Q: What chemical problem does this site pose for a binder?

A: The target, a bacterial DUF465 domain-containing protein, offers a largely helical surface where hydrophobic side chains lie among charges of both signs. A binder has to cover the greasy parts while accommodating their polar neighbours. All structures and outcomes here are computed rather than measured, so real binding may differ.

Q: The target sequence is: MMRPEYDRLLTPGFRASVDQHTDPELLEEELHTLRQSLRSSQSGFDRQVLVTKMQYIHDRLAQLAADAGEEEA

The starting nanobody, numbered sequentially along its chain, is: QVQLVESGGGSVQAGGSLRLSCAASGSISSIKTMGWFRQAPGKEREGVAALLTGSGSTYYANSVKGRFTVSLDNAKNTVYLQMNSLKPEDTALYYCAAVELNIYTAIKPSWFWYWGQGTQVTVSA

Computed backbone of the complex, before any changes:
């Protein structure tokens, strides 16, 4: 899924690191870490970047689930 | 900063109906997905239904499709779960959940950050 904020708010290095992940558990651990950072963030821009990172990781997890043929509600 | 309060649980006989409500309050403008989960004794919490607040798109577990309907009243910031044709296997503690992300695939508990305390649904044979 393509979102304009990915180019604007996420570095190419971050995007590449997520795109290379094939282990859903490691991606879910990173989401947990980002969630903790979001709780402590005071800047509106920093929060926007964190939410955008988390959405990017979720998109990757959705792709990995589709590639594995998993479907859960 | 988001509080969720479920209501509407109870006991019914198989074939009956119940409507659950989940009132949201607090910093809710950033919430992008709201959903319902359930947990039966001795089982893991599982996703039941979810709704994207922006598009209104809905998603359902296969076990409830055609029987359950999730909906949102934006004016009241309340999400509903209409449960029809209830079966004994629907017996569970039902939780409302919310998150600041659009969730497009498997509705896993780890994806949702805000949770209600749950409301019990018991379906007798």
């Amino acid at each position: 899924m393509m979102r304009p904020e990915y180019d604007r708010l996420l570095t190419p290095g971050f995007r590449a690191s997520v795109d290379q992940h094939t282990d859903p558990e490691l991606l879910e651990e990173e989401l947990h870490t980002l969630r903790q950072s979001l709780r402590s963030s005071q800047s509106g821009f920093d929060r926007q970047v964190l939410v955008t990172k988390m959405q990017y990781i979720h998109d990757r997890l959705a792709q990995l689930a589709a590639d594995a043929g998993e479907e859960e509600a | 900063q988001v509080q969720l309060v479920e209501s509407g649980g109870g006991s019914v006989q198989a074939g009956g109906s119940l409507r659950l409500s989940c009132a949201a309050s607090g910093s809710i403008s950033s919430i992008k997905t709201m959903g319902w989960f359930r947990q039966a004794p001795g089982k893991e919490r599982e996703g039941v239904a979810a709704l994207l607040t922006g598009s209104g798109s809905t998603y359902y577990a296969n076990s409830v499709k055609g029987r359950f309907t999730v909906s949102l009243d934006n004016a009241k910031n309340t999400v509903y779960l209409q449960m029809n044709s209830l079966k004994p296997e629907d017996t569970a503690l039902y939780y409302c959940a919310a998150v600041e992300l659009n969730i497009y695939t498997a509705i896993k508990p780890s994806w949702f950050w805000y949770w209600g305390q749950g409301t019990q649904v018991t379906v007798s044979a």

How does it sit on the target?

A: The prediction cannot place it with confidence. Each variant is compared with the best so far, the working design. Substitutions are always in the nanobody.

Q: What does Y59->R do in CDR2?

A: It brings a predicted gain and becomes the working design. A pose now emerges, yet R59 makes no steady contact with the target, so the contacts leave the gain unexplained.

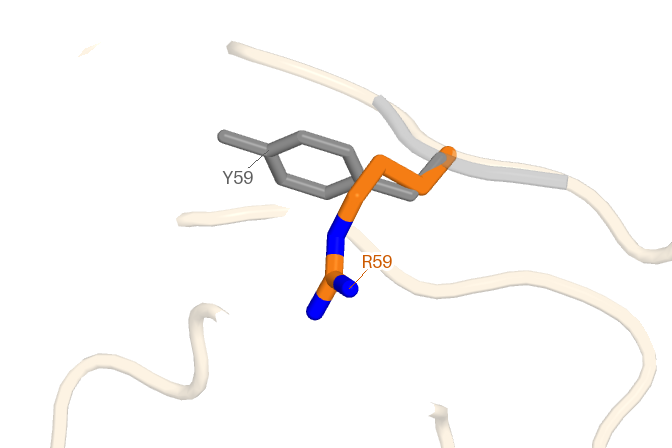
Y59->R, with no target residue near enough to draw; close-ups show the old side chain in gray, the new in orange and target residues in blue. In every panel, a dashed line is a polar contact in that particular model; only those that persist from model to model count as bonds in the text.

Q: And K108->R, in CDR3?

A: The prediction is essentially level, so lysine stays. K108 grazes the target's E72, whereas arginine grazes its E28. The binder's A106 comes off E72 and its W111 off E28, at no evident cost. Either positive side chain seems acceptable between these acids.

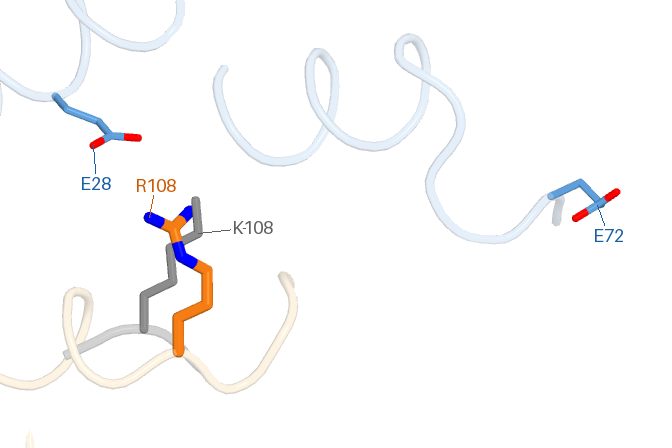
K108->R with the target's E28 and E72.

Q: How does T105->H fare in the same loop?

A: It comes out behind in the prediction. Threonine rests against the target's H58 and A62, while histidine keeps only A62. The larger ring may fit poorly so close to the helix.

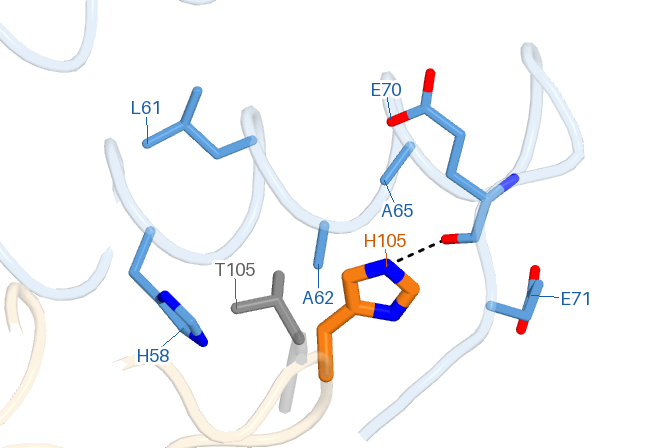
T105->H near the target's H58, L61, A62 and A65.

Q: What about K108->V?

A: That is a predicted loss. Valine gives up the light touch on E72 and finds no steady partner, although the binder's T105 picks up the target's L61. A106 and W111 lose the same contacts as they do with arginine, so the likelier cause is the removal of a long, positive side chain from acidic surroundings.

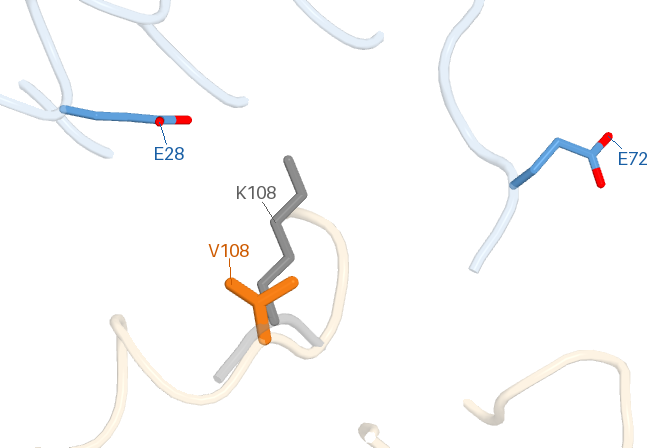
K108->V with the target's E28 and E72.

Q: What happens with L101->Y, also in CDR3?

A: It comes out ahead in the prediction and is carried forward. Leucine lies against the target's M54 and Q55; tyrosine keeps both and extends to H58, so its ring plausibly covers more of the helix. The binder's K108 now packs and forms a salt bridge with E28, and its Y104 meets A62. In exchange, H58 loses its backbone hydrogen bond with Y104 and its packing with T105.

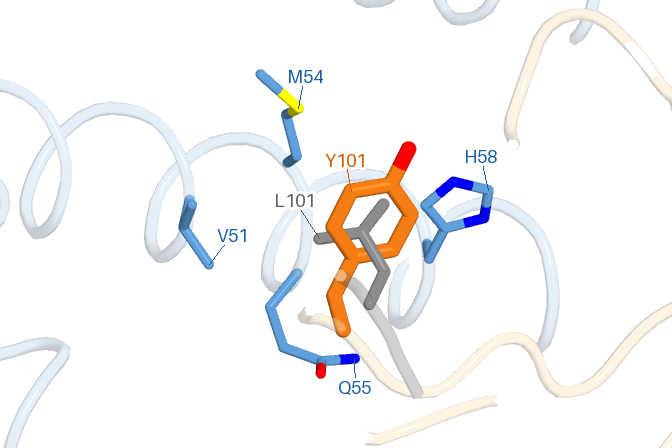
L101->Y beside the target's V51, M54, Q55 and H58.

Q: Suppose Y101->N, N102->F and Y114->D are made together.

A: The predicted loss is large, and no reliable pose remains. In the working design, Y101 covers M54, Q55 and H58, N102 has a backbone hydrogen bond to Q55, and Y114 has no steady partner. Shrinking the ring at 101 to a small amide is a plausible cause, but the three effects cannot be separated.

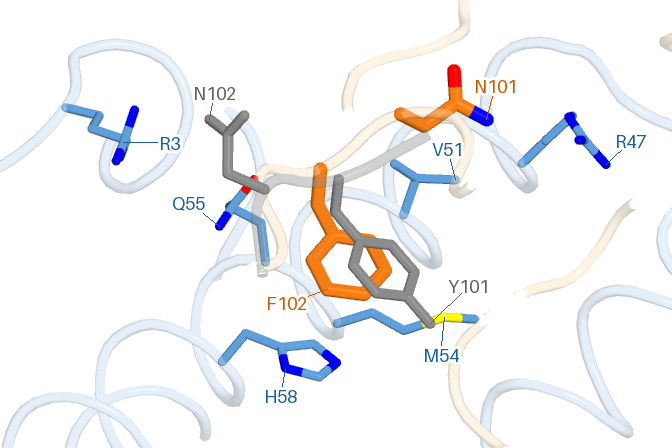
Y101->N and N102->F, laid onto the earlier design's pose, near the target's R3, M54, Q55 and H58.

Q: What does N102->D do alone?

A: This variant falls behind in the prediction. Aspartate keeps the backbone hydrogen bond to Q55 and adds a salt bridge with the target's R3. However, the binder's K32 now sits near R3, positive against positive, while Y104 loses its packing on A62 and K108 its packing on E28. In this setting, those costs may outweigh the new ion pair.

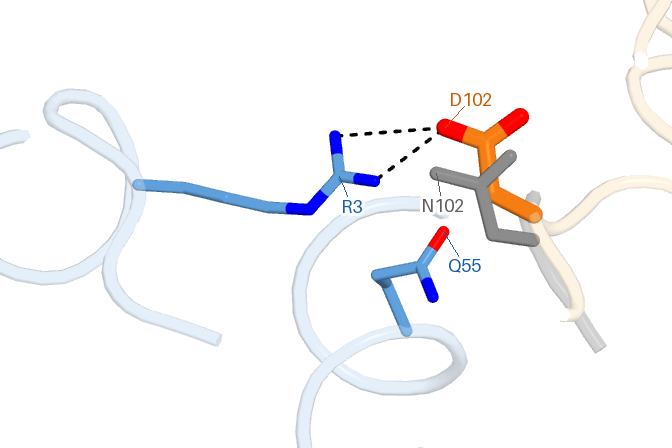
N102->D with the target's R3 and Q55.

Q: And K108->R together with W111->Y?

A: They give a large predicted loss, with no dependable placement. The working design has K108 paired with E28, and W111 spread across the target's E28, L31, H58 and L61. Altering both may unsettle that patch. Arginine is neutral in the earlier variant, but that predates the K108 salt bridge, so neither substitution can be singled out.

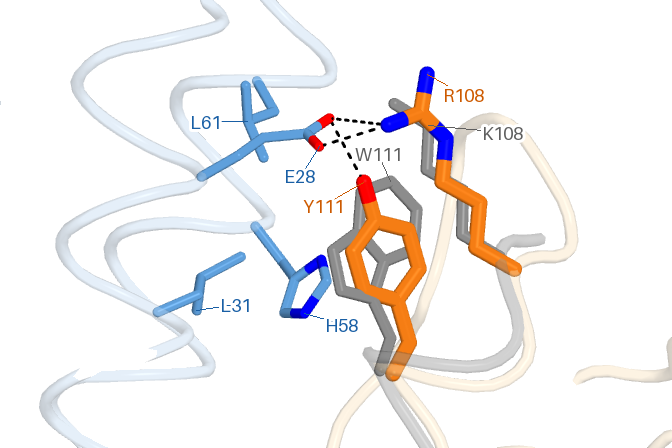
W111->Y and K108->R by the target's E28, L31, H58 and L61.

Q: How about Y101->K?

A: It comes out far behind in the prediction, and the pose becomes uncertain. Lysine replaces the ring lying over M54, Q55 and H58 with a flexible, charged chain. That charge is probably costly to bury against a partly hydrophobic surface.

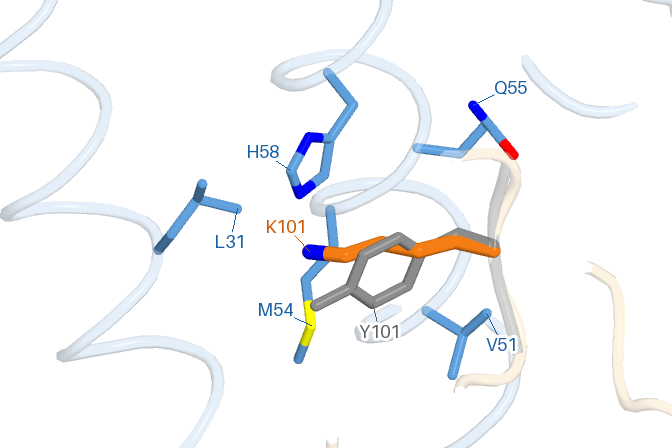
Y101->K, laid onto the earlier design's pose, near the target's L31, V51, M54, Q55 and H58.

Q: What comes of Y101->L, F112->Y and W113->D?

A: A large predicted loss, again without a trustworthy pose. Besides Y101, this disturbs F112, which has a backbone hydrogen bond to the target's R35, and W113, which lies against R35 and R39. Aspartate suits arginines in charge but cannot supply tryptophan's broad surface. That may matter, though it is not isolated here.

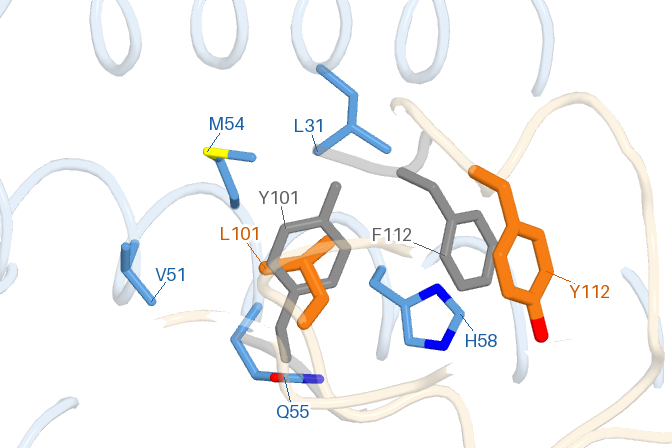
Y101->L and F112->Y near the target's L31, V51, M54, Q55 and H58.

Q: What about W111->Y with W113->F?

A: The pair yields a predicted gain and enters the working design. Y111 keeps tryptophan's packing on E28, L31 and H58, gives up L61, and adds a hydrogen bond to E28. F113 keeps R39 and trades R35 for the target's L38, while K108 stops packing on E28. A hydroxyl beside a carboxylate and a phenyl ring beside leucine both make chemical sense, but the credit is shared.

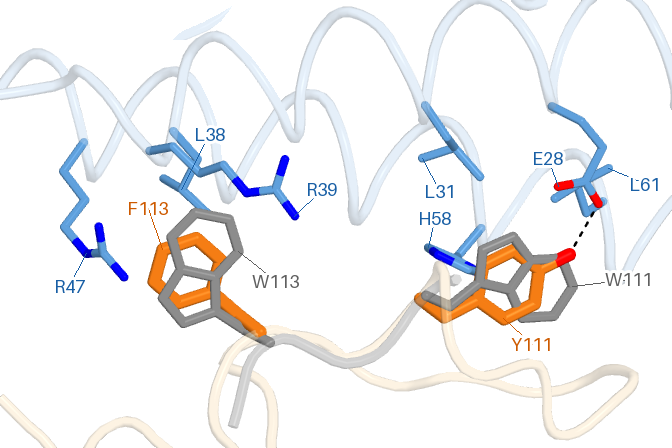
W111->Y and W113->F among the target's E28, L31, L38, R39, H58 and L61.

Q: What does Y101->L do by itself now?

A: It produces a large predicted loss, and the binder can no longer be placed reliably. The tyrosine it removes spans M54, Q55 and H58. An earlier working design holds a pose with leucine here, but has tryptophans at 111 and 113. With smaller rings at those positions, leucine may leave too little coverage.

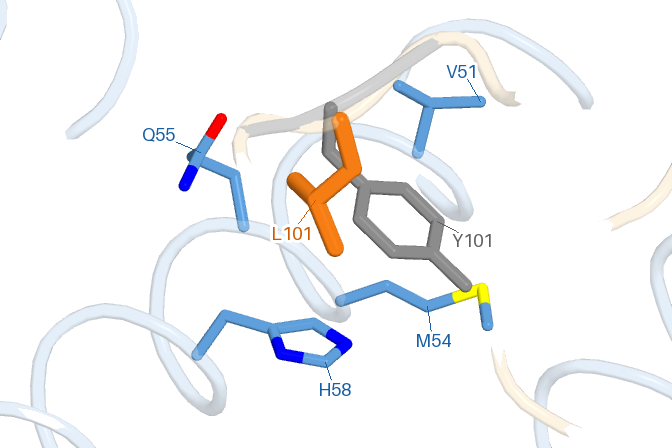
Y101->L, laid onto the earlier design's pose, beside the target's V51, M54, Q55 and H58.

Q: How do R59->H, E100->W and F113->D fare?

A: They land far behind in the prediction, with no convincing pose. In the working design, R59 leans on the target's A73, E100 forms a salt bridge with R47 and packs on V51, and F113 covers L38 and R39. The variant removes an ion pair and puts a charge where a ring meets leucine; any of the three substitutions could contribute.

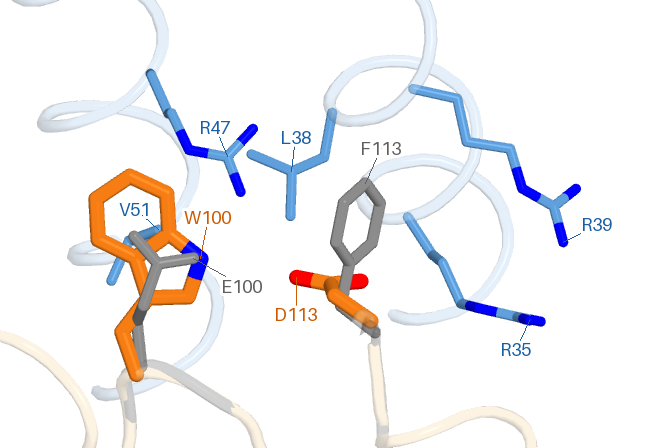
E100->W and F113->D, laid onto the earlier design's pose, near the target's R35, L38, R39, R47 and V51.

Q: And R59->Y, restoring the starting residue?

A: That is a large predicted loss, although a pose survives. Tyrosine packs against E72 where arginine packs against A73, and the binder's N102 loses a hydrogen bond to Q55. Arginine's charge may suit the target's acidic tail, but these modest contact changes do not account for so big an effect.

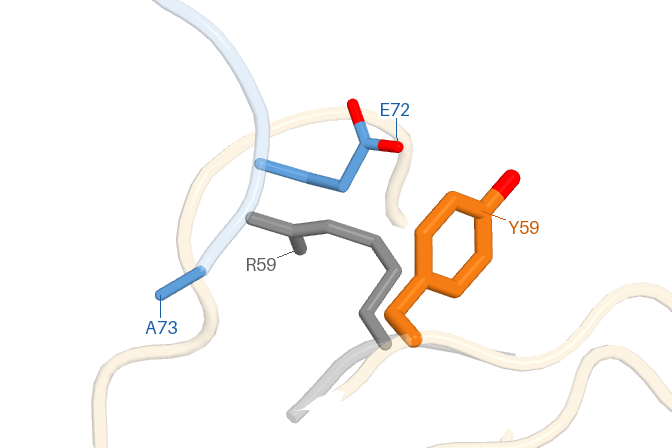
R59->Y with the target's E72 and A73.

Q: What about I28->T in CDR1, with S110->E and F113->D?

A: The prediction puts this variant far behind and offers no secure pose. The binder's I28 has no steady target contact, and S110 only brushes R35. Losing the F113 ring from L38 and R39 is the most obvious suspect, though the other substitutions are not cleared.

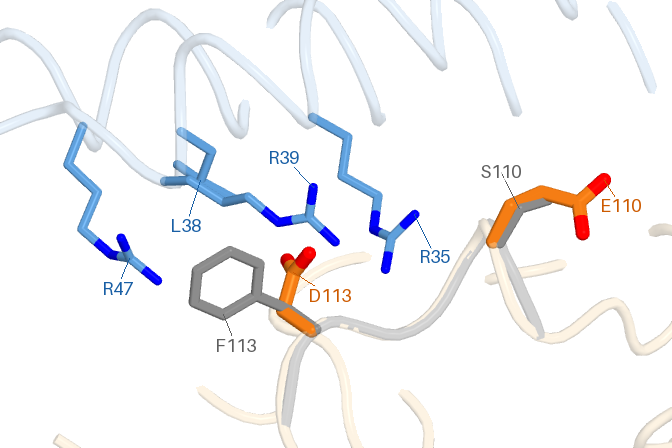
F113->D and S110->E, laid onto the earlier design's pose, near the target's R35, L38, R39 and R47.

Q: What does S110->Q do?

A: It also brings a large predicted loss and leaves the placement in doubt. Serine's faint contact with R35 hardly explains this. A small residue may be needed for the shape of CDR3, which would also fit the variant carrying glutamate here.

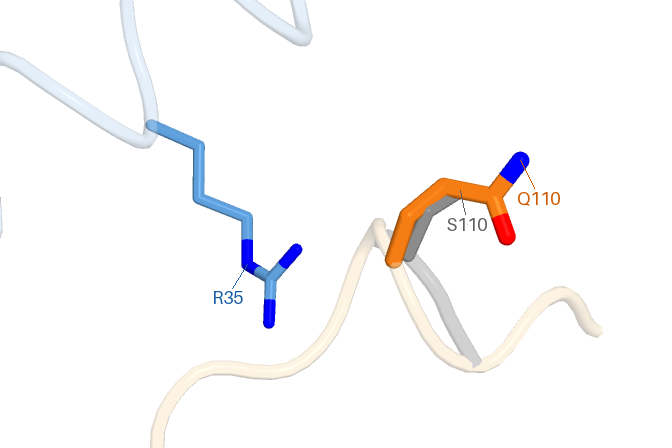
S110->Q, laid onto the earlier design's pose, with the target's R35.

Q: And F113->E?

A: It comes out far behind in the prediction. Glutamate forms salt bridges with both R35 and R39 and still packs on R39, but the contact with L38 is gone. Exposed ion pairs compete with water, and here they apparently cannot replace a ring on a hydrophobic patch.

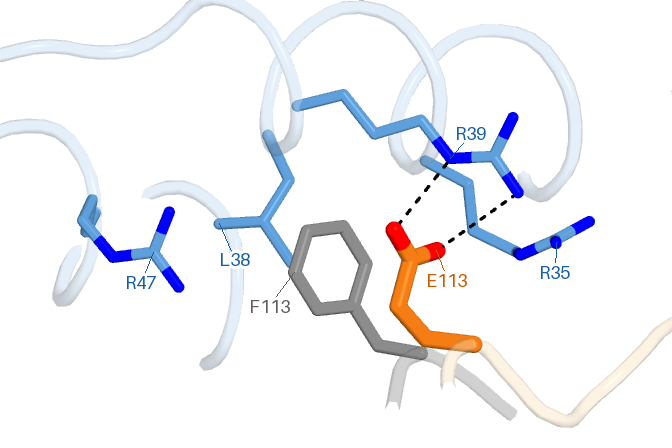
F113->E among the target's R35, L38, R39 and R47.

Q: What happens with Y101->L, N102->D and F113->W together?

A: They come out ahead in the prediction and are all carried forward. L101 keeps M54 and Q55 but lets go of H58, which regains its backbone hydrogen bond with Y104 and its packing with T105. D102 gives up a hydrogen bond to Q55, keeps the backbone one, and pairs with R3, again with K32 close by. W113 leaves R39 and spans R35, L38 and M54, while E100 slips off V51.

The first two substitutions each lose when made alone in earlier variants. Tryptophan reaching M54 may compensate for the smaller residue at 101, but no variant isolates that effect.

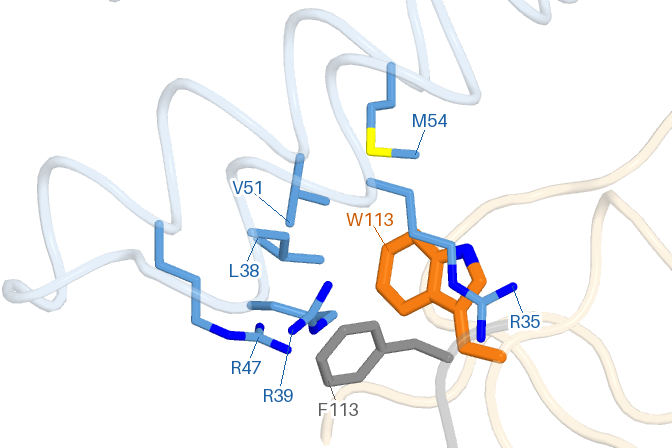
F113->W among the target's R35, L38, R39, R47, V51 and M54.

Q: How about R59->N, Y104->S and Y111->K?

A: The result is a large predicted loss, without a credible pose. R59 only skims E72, but Y104 hydrogen-bonds to R3 and, through the backbone, to H58, while Y111 hydrogen-bonds to E28 and packs on E28 and H58. Removing both rings probably strips away too much, although each substitution's share is unknown.

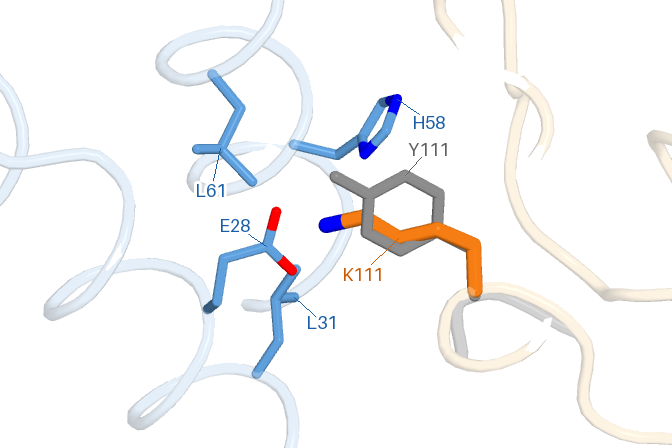
Y111->K, laid onto the earlier design's pose, near the target's E28, L31, H58 and L61.

Q: Which design is best overall?

A: The one made by Y101->L, N102->D and F113->W. It is far ahead of the start in the prediction and has a confidently modelled interface. Its net differences from the start are Y59->R, N102->D and W111->Y.

Its sequence is: QVQLVESGGGSVQAGGSLRLSCAASGSISSIKTMGWFRQAPGKEREGVAALLTGSGSTRYANSVKGRFTVSLDNAKNTVYLQMNSLKPEDTALYYCAAVELDIYTAIKPSYFWYWGQGTQVTVSA

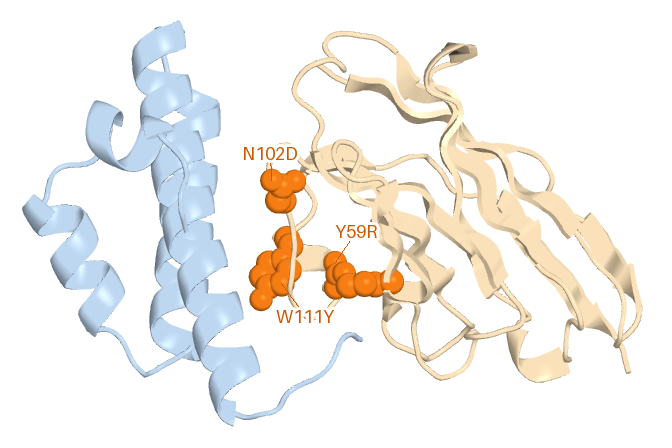
The final complex, with the target in pale blue, the binder in pale orange and side chains that differ from the start as orange spheres.

Q: What does this target want from a binder?

A: The predictions favor a CDR3 that covers the helices with hydrophobic and aromatic side chains. Position 113 wants a ring against the target's L38. Position 101 wants leucine or tyrosine on M54 and Q55, with leucine holding up only in designs that also have W113. An aromatic at 111 lies on E28 and H58, and the binder's I103, Y104 and T105 also gather at H58.

Around this core, the best design pairs its E100 with the target's R47, D102 with R3, K108 with E28 and the framework's K65 with E72, though the benefit of D102 appears to depend on its neighbours. Arginine is favored over tyrosine at 59, for reasons the contacts leave unclear.

The predictions argue against a charge at 101, an acid at 113, valine at 108, and larger side chains in place of T105 or S110. Above all, they disfavor giving up hydrophobic coverage for extra salt bridges.